User: The target is a bacterial PIN domain protein: MLIYLDNCCFNRPFDNQSQLKIEVESKAKLLIQAKILNKEYELCWSYMLDYENSINPFTDRKNRISKWKQLSSVNCDKKNKAIIEISKGLLEKGLKIKDSVHVACAIYCKCEYFITTDMGILNKKVDDIKIVDPLEFIRRENL

The starting binder is this nanobody, numbered sequentially: QVQLVESGGGLVQPGRSLRLSCAASGYTLKGSETAWYRQAPGKQRELVASILGDDLTDYADSVKGRFTISRDNGKNTVYLQMNSLKPEDTAVYYCNVEDINYWGQGTQVTVSS

Backbone model:
Amino acid sequence: MLIYLDNCCFNRPFDNQSQLKIEVESKAKLLIQAKILNKEYELCWSYMLDYENSINPFTDRKNRISKWKQLSSVNCDKKNKAIIEISKGLLEKGLKIKDSVHVACAIYCKCEYFITTDMGILNKKVDDIKIVDPLEFIRRENL
Amino acid sequence: QVQLVESGGGLVQPGRSLRLSCAASGYTLKGSETAWYRQAPGKQRELVASILGDDLTDYADSVKGRFTISRDNGKNTVYLQMNSLKPEDTAVYYCNVEDINYWGQGTQVTVSS
């Protein structure tokens, strides 16, 4: 199964854990990451993930995310006309401009799931790919 | 050192046009996401238009068909062409480089008869 992780899903749960929702999401992210490490899921990478990591000002986070790229089995490594056309359609559905490129790359590479915690993406009606948060992914895959 | 300097604001009558400029120094705008935001008195700052690379632009519904975002890479400057201005467009307009979350000081646009 090929999955695409939005940038927010690579972060370790070093954030404030006082809110139950944040704690449960963090555990779900770690489980998904463990399944990628165990080769149970295939990870899709993209030039848009490369771009966002290139502007990351935190060297430790940048290096950690770069290690995830090395674990990817599919890499959408450059933009093309098909990705741009998919992105334009997603903009019409109300996605932010960078989010439209992320989701377009996942659709173009035929990912089964796009996994994110961004409500701006989750709340949109995108039918071409399954867009879920980490908890909904775990529920759908009976983990 | 990054600097963003907005210009081109002013007082205009409804139906007229203005062109805002955002000149950048210390950061190359080509390839980045640059946006125009606006904030009217007593309201929250809202996205007006954004441009990513050479291929993608996006607009708030309230300005679609009237406003155009563009970039001149040779001048390292992003523009907002504002046509058919309405009193509801009155606001301080801010240039933002989304990549580094850096903001200009803003330029006032006032549309009044």

Expert: All structures and binding outcomes here are predictions from modelled complexes, not measurements.

User: Is complex formation favoured or disfavoured by the binder swaps p.Gly31Asp and p.Asp99Glu?

Expert: Disfavoured, in the prediction. In CDR1, Gly31 only grazes target Tyr51, while Asp99 in CDR3 hydrogen-bonds to that tyrosine, lies against target Ile55 and forms a salt bridge with target Lys98. The variant has no reliable pose, so neither swap can be singled out.

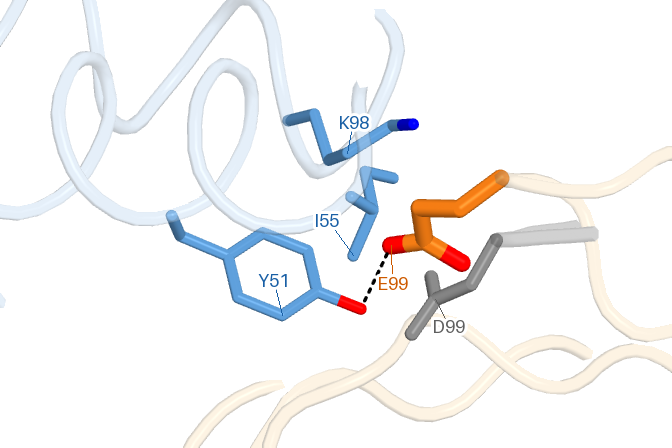
The p.Asp99Glu swap, with the old side chain gray, the new one orange, and target Tyr51, Ile55 and Lys98 blue. Only one of the repeated predictions is pictured each time, with dashes for its possible hydrogen bonds; the text goes by what most predictions agree on, which may be fewer bonds.

User: Would p.Lys30Arg with p.Asp99Glu make binding worse or better?

Expert: Far worse, as modelled. Lys30 in CDR1 has no lasting target contact. Glutamate keeps the charge at binder position 99 but reaches further, which might upset the contacts there, though the complex is too uncertain to tell.

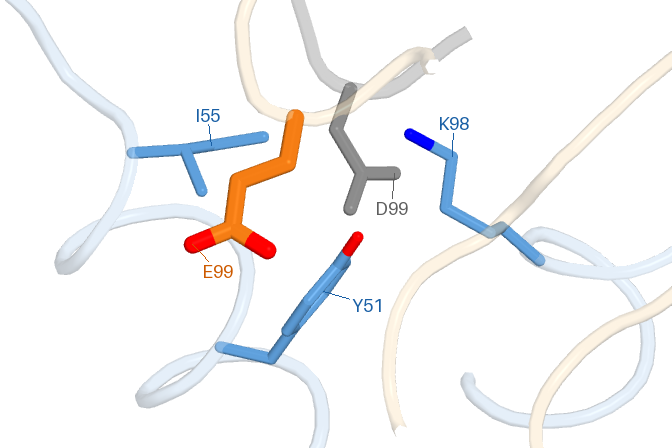
The p.Asp99Glu swap beside target Tyr51, Ile55 and Lys98.

User: Does a variant with p.Lys30Arg, p.Glu33Leu and p.Asp99Glu bind more tightly or more loosely than the parent sequence?

Expert: More tightly, by prediction, and it becomes the parent sequence. Only Leu33 in CDR1 separates it from the previous variant, so that swap makes the difference in this background. It gives up Glu33's salt bridge to target Lys98, still rests against target Ile97 and Lys98, and gains a backbone hydrogen bond to target Tyr51. Leucine probably suits the nonpolar isoleucine and lysine stem better. Binder Glu99 keeps only the contact with target Ile55, while binder Glu98 takes over hydrogen bonding to the tyrosine.

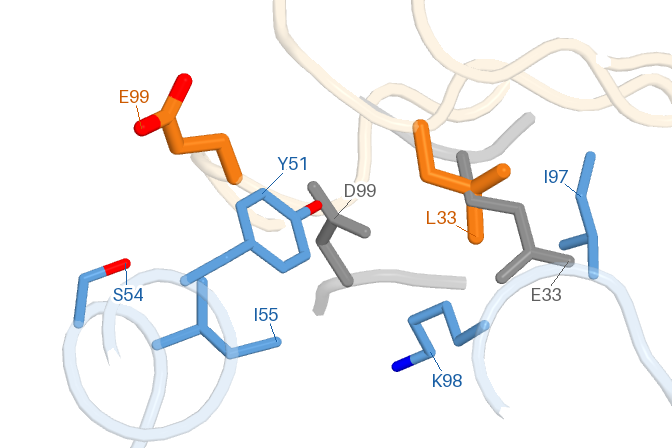
The p.Glu33Leu and p.Asp99Glu swaps among target Tyr51, Ile55, Ile97 and Lys98.

User: Could p.Gly31Asn, p.Leu52Phe and p.Glu98His give a tighter hold?

Expert: No, a far looser hold is predicted, with no dependable pose. Leu52 in CDR2 nestles against target Met48 and Ile97, where phenylalanine may be too bulky. Histidine would probably also forfeit binder Glu98's salt bridge to target Lys98. Neither effect can be separated from that of Asn31.

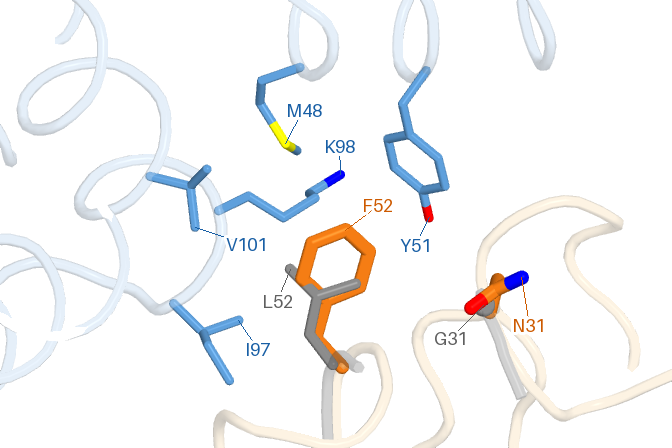
The p.Leu52Phe and p.Gly31Asn swaps near target Met48, Tyr51 and Ile97.

User: Do p.Ser32Asp and p.Thr57Ser favour or disfavour complex formation?

Expert: Neither; predicted binding is about the same, and the parent sequence stays. Before and after, binder position 32 only brushes target Tyr51, and position 57 skims target Leu91 and Ile97. Binder Asp54 gains a salt bridge to target Lys79 while binder Asp58 leaves target Ile97, changes that may cancel.

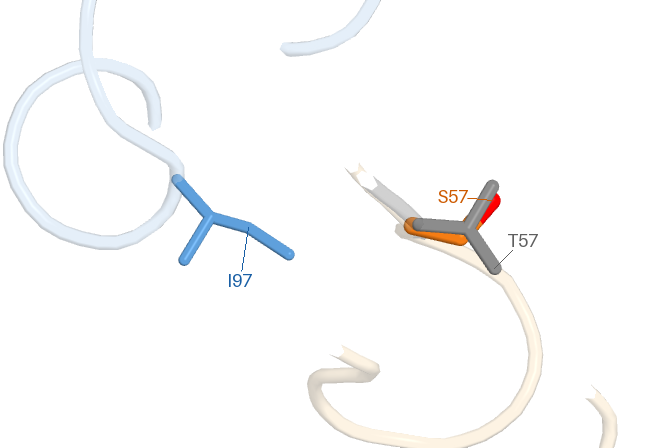
The p.Thr57Ser swap beside target Ile97.

User: Hypothetically, would p.Ser50Arg and p.Gly53Arg make binding worse or better?

Expert: Far worse, the prediction says. In CDR2, Ser50 lightly touches target Ile97, as Gly53 does target Lys79. The variant cannot be placed with confidence, but two long, positive side chains could crowd the interface or repel that lysine.

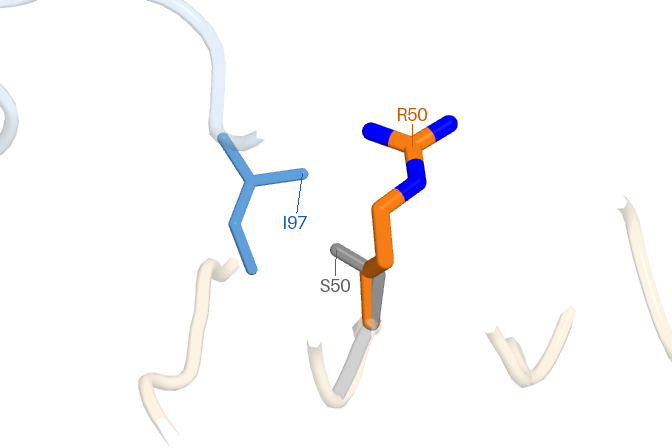
The p.Ser50Arg swap, overlaid on the parent pose beside target Ile97.

User: With p.Gly31Asp and p.Thr57Arg, does the nanobody bind more tightly or more loosely?

Expert: More tightly, as computed, and both swaps carry forward. The contacts do not explain the gain: binder Asp31 only grazes target Tyr51, and binder Arg57 stays at the fringe of target Leu91 and Ile97, just as their predecessors do.

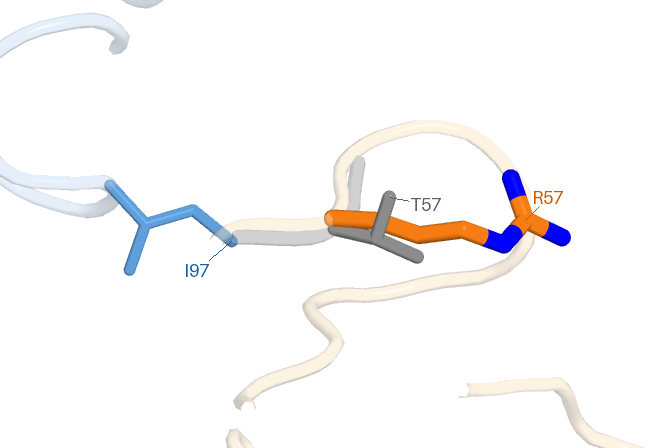
The p.Thr57Arg swap next to target Ile97.

User: Could p.Leu56Val, p.Arg57Gly and p.Glu98Val tighten the hold?

Expert: No, the modelled hold is far looser, and the pose changes. Leu56 in CDR2 sits against target Ile84, Ser87, Leu91 and Ile97, whereas the shorter valine makes no stable contact. Binder Val98 still meets target Tyr51 but lacks glutamate's hydrogen bond and salt bridge, and Gly57 merely skims target Lys98. Lost packing and lost polar bonds may both contribute.

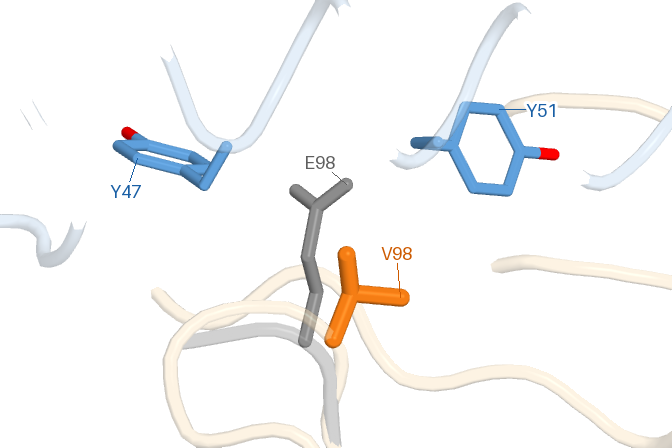
The p.Glu98Val swap near target Tyr47 and Tyr51, with the parent overlaid on the variant's pose.

User: Is the complex favoured or disfavoured by p.Leu33Asp, p.Leu52Trp and p.Gly53Asp?

Expert: Strongly disfavoured in the prediction, which yields no trustworthy pose. Binder Leu33 and Leu52 both lean on target Ile97, so a charge at one and a large ring at the other plausibly spoil a nonpolar fit. The part played by Asp53 is unclear.

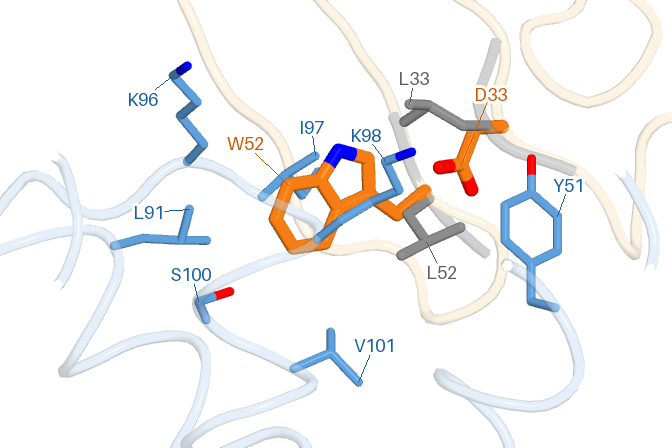
The p.Leu52Trp and p.Leu33Asp swaps, overlaid on the parent pose near target Tyr51, Ile97 and Lys98.

User: Would p.Asp31Asn and p.Glu99Asp make this a worse or a better binder?

Expert: Worse, by prediction. Binder Asp99 hydrogen-bonds to target Tyr51 instead of resting on target Ile55, while binder Leu33 loses its backbone bond to that tyrosine and Asn31 has no steady contact. The new hydrogen bond may not repay those losses.

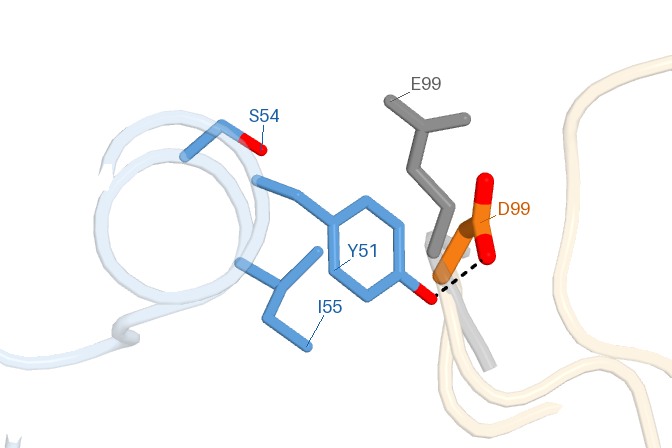
The p.Glu99Asp swap beside target Tyr51, Ser54 and Ile55.

User: Does the variant with p.Arg30Glu, p.Asp55Gly and p.Leu56Phe bind more tightly or more loosely?

Expert: Far more loosely, as modelled, and its placement is uncertain. Asp55 in CDR2 forms a salt bridge with target Lys79 and touches target Ile84, using a side chain that glycine lacks. Phenylalanine may also overfill the space of binder Leu56. Binder Arg30 has no lasting contact to lose, though reversing its charge could matter.

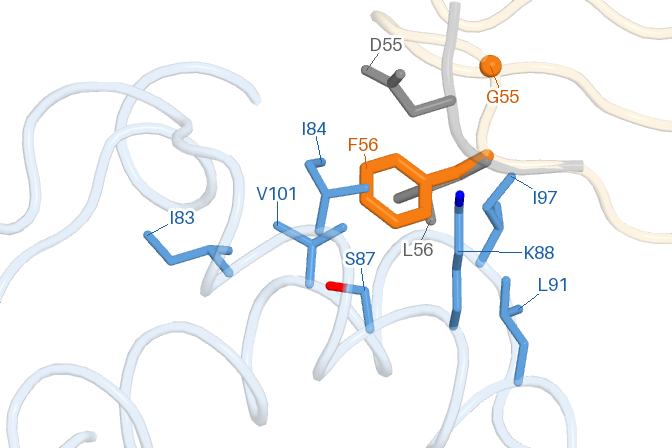
The p.Leu56Phe and p.Asp55Gly swaps, overlaid on the parent pose near target Ile84, Ser87, Leu91 and Ile97.

User: Could p.Glu98Lys and p.Glu99Asp give a firmer hold?

Expert: No, a looser one is expected. Binder Glu98 hydrogen-bonds to target Tyr51, touches target Ile55 and pairs with target Lys98. Its replacement keeps none of these, perhaps because the two lysines repel. Binder Asp99 picks up a hydrogen bond to the tyrosine, apparently without making up the loss.

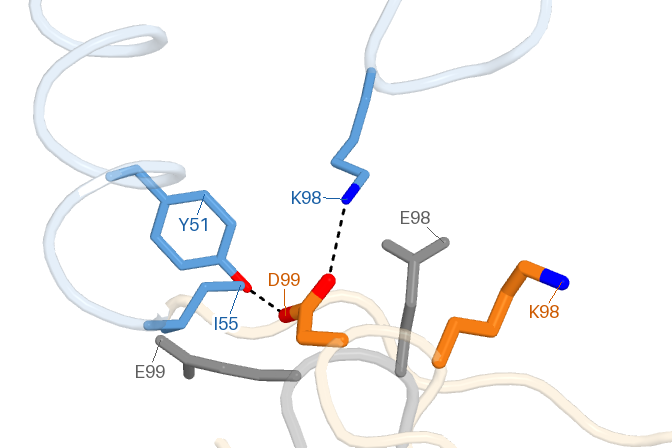
The p.Glu99Asp and p.Glu98Lys swaps near target Tyr51, Ile55 and Lys98, with the parent overlaid on the variant's pose.

User: Do p.Ser32Arg and p.Asp58Glu favour or disfavour the complex?

Expert: Neither; computed binding is about level, so the parent sequence stays. Binder Arg32 only brushes target Tyr51, as serine does. In CDR2, Glu58 keeps aspartate's contact with target Ile97 but drops target Leu91, suggesting some tolerance here.

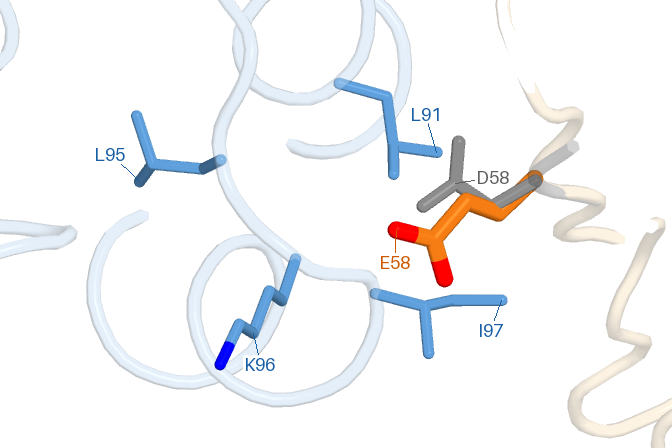
The p.Asp58Glu swap among target Leu91, Leu95, Lys96 and Ile97.

User: Would binding be worse or better with p.Ser32Gly and p.Thr34Val?

Expert: Better, in the prediction, and this becomes the parent sequence. In CDR1, Gly32 only grazes target Tyr51 and Val34 has no steady target contact, like the residues they replace. Elsewhere, binder Leu52 gains contact with target Met48, and binder Asp54 forms a salt bridge with target Lys79. The swaps may act indirectly by adjusting how the loops sit, but neither can be credited alone.

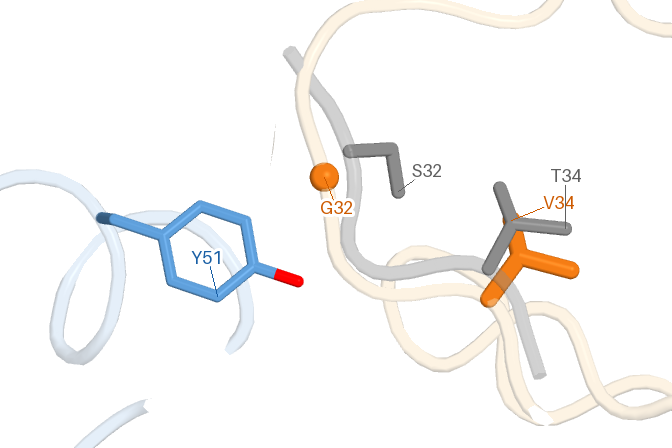
The p.Ser32Gly and p.Thr34Val swaps with target Tyr51.

User: Do p.Leu52Arg and p.Arg57Gly make it bind more tightly or more loosely?

Expert: Far more loosely, by prediction, with no convincing pose. Arginine at binder position 52 would put a charge where leucine meets target Met48 and Ile97, probably a poor match. Binder Arg57 hardly touches the target, but glycine there could make the backbone more flexible.

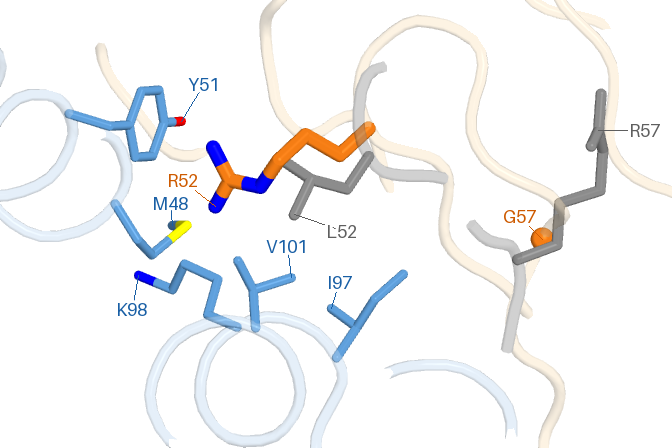
The p.Leu52Arg and p.Arg57Gly swaps, overlaid on the parent pose near target Met48, Ile97 and Lys98.

User: Could p.Ser50Trp and p.Leu56Ser strengthen the hold?

Expert: No, the predicted hold is looser, in a different pose. Binder Trp50 presses against target Ile97, which serine only skims. However, binder Ser56 loses leucine's contacts with target Ile84, Ser87, Lys88 and Ile97, likely being too small and polar for that patch.

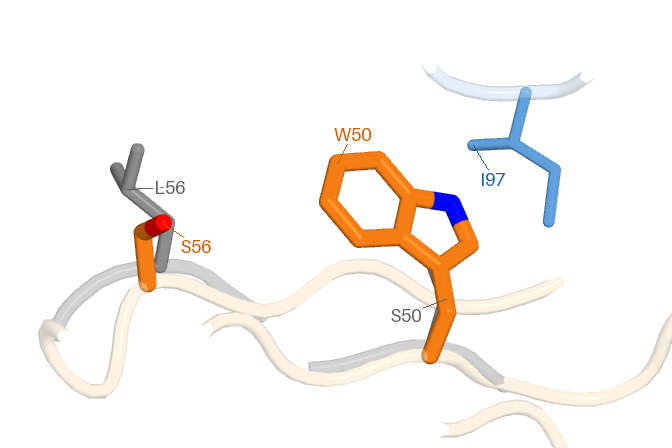
The p.Leu56Ser and p.Ser50Trp swaps with target Ile97, the parent overlaid on the variant's pose.

User: Is complex formation favoured or disfavoured by p.Ile51Leu and p.Leu56Ser?

Expert: Strongly disfavoured, as computed, and no reliable pose emerges. Binder Ile51 scarcely reaches target Ile97, so losing the packing of binder Leu56 is the likelier cause, although Leu51 could also disturb CDR2.

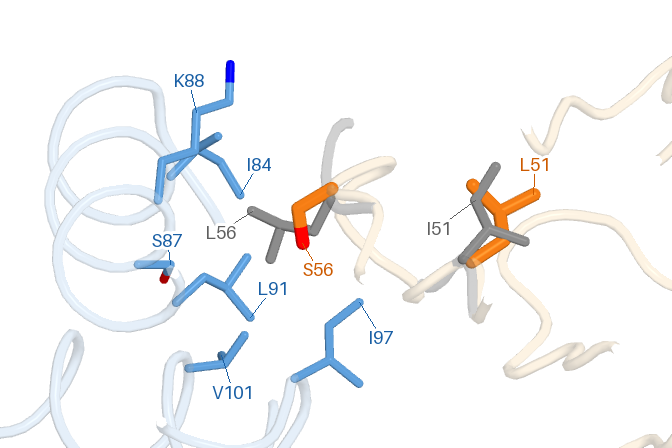
The p.Leu56Ser and p.Ile51Leu swaps, overlaid on the parent pose near target Ile84, Ser87, Lys88 and Ile97.

User: Which design comes out best overall?

Expert: The one carrying p.Lys30Arg, p.Gly31Asp, p.Ser32Gly, p.Glu33Leu, p.Thr34Val, p.Thr57Arg and p.Asp99Glu. It is predicted to bind far better than the starting nanobody, with a confidently modelled interface.

Its sequence is: QVQLVESGGGLVQPGRSLRLSCAASGYTLRDGLVAWYRQAPGKQRELVASILGDDLRDYADSVKGRFTISRDNGKNTVYLQMNSLKPEDTAVYYCNVEEINYWGQGTQVTVSS

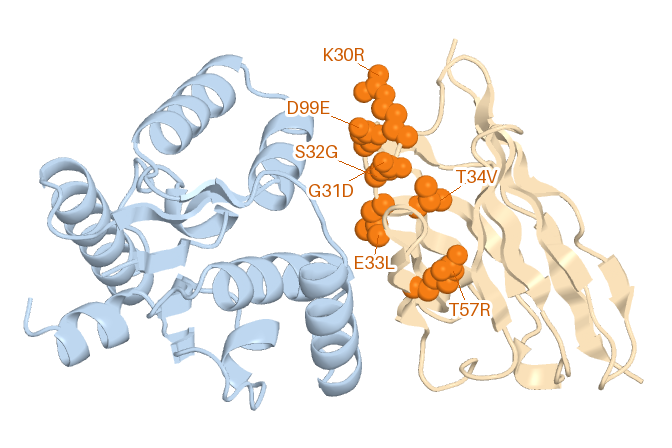
The whole final complex, with the target pale blue, the binder pale orange and side chains that differ from the start as orange spheres.

User: What does this target want from a binder?

Expert: The predictions favour medium-sized nonpolar side chains around target Ile97, supplied by binder Leu33, Leu52 and Leu56. Leu52 also reaches target Met48, and Leu56 covers the target helix bearing Ile84, Ser87 and Lys88.

Around that core, they favour acidic residues facing lysines: binder Asp54 and Asp55 at target Lys79, and binder Glu98 at target Lys98. Target Tyr51 forms hydrogen bonds with binder Glu98 and the Leu33 backbone, while binder Glu99 rests against target Tyr51 and Ile55. Binder position 32 appears tolerant, and position 58 seems to accept either acid.

Only Leu33's effect is isolated, so the cautions are inferred from combined swaps. On the binder, the predictions favour avoiding an acid at 33, aromatic bulk or a positive charge at 52, a smaller or aromatic residue at 56, arginines at 50 and 53 together, and loss of the acid at 55 or 98.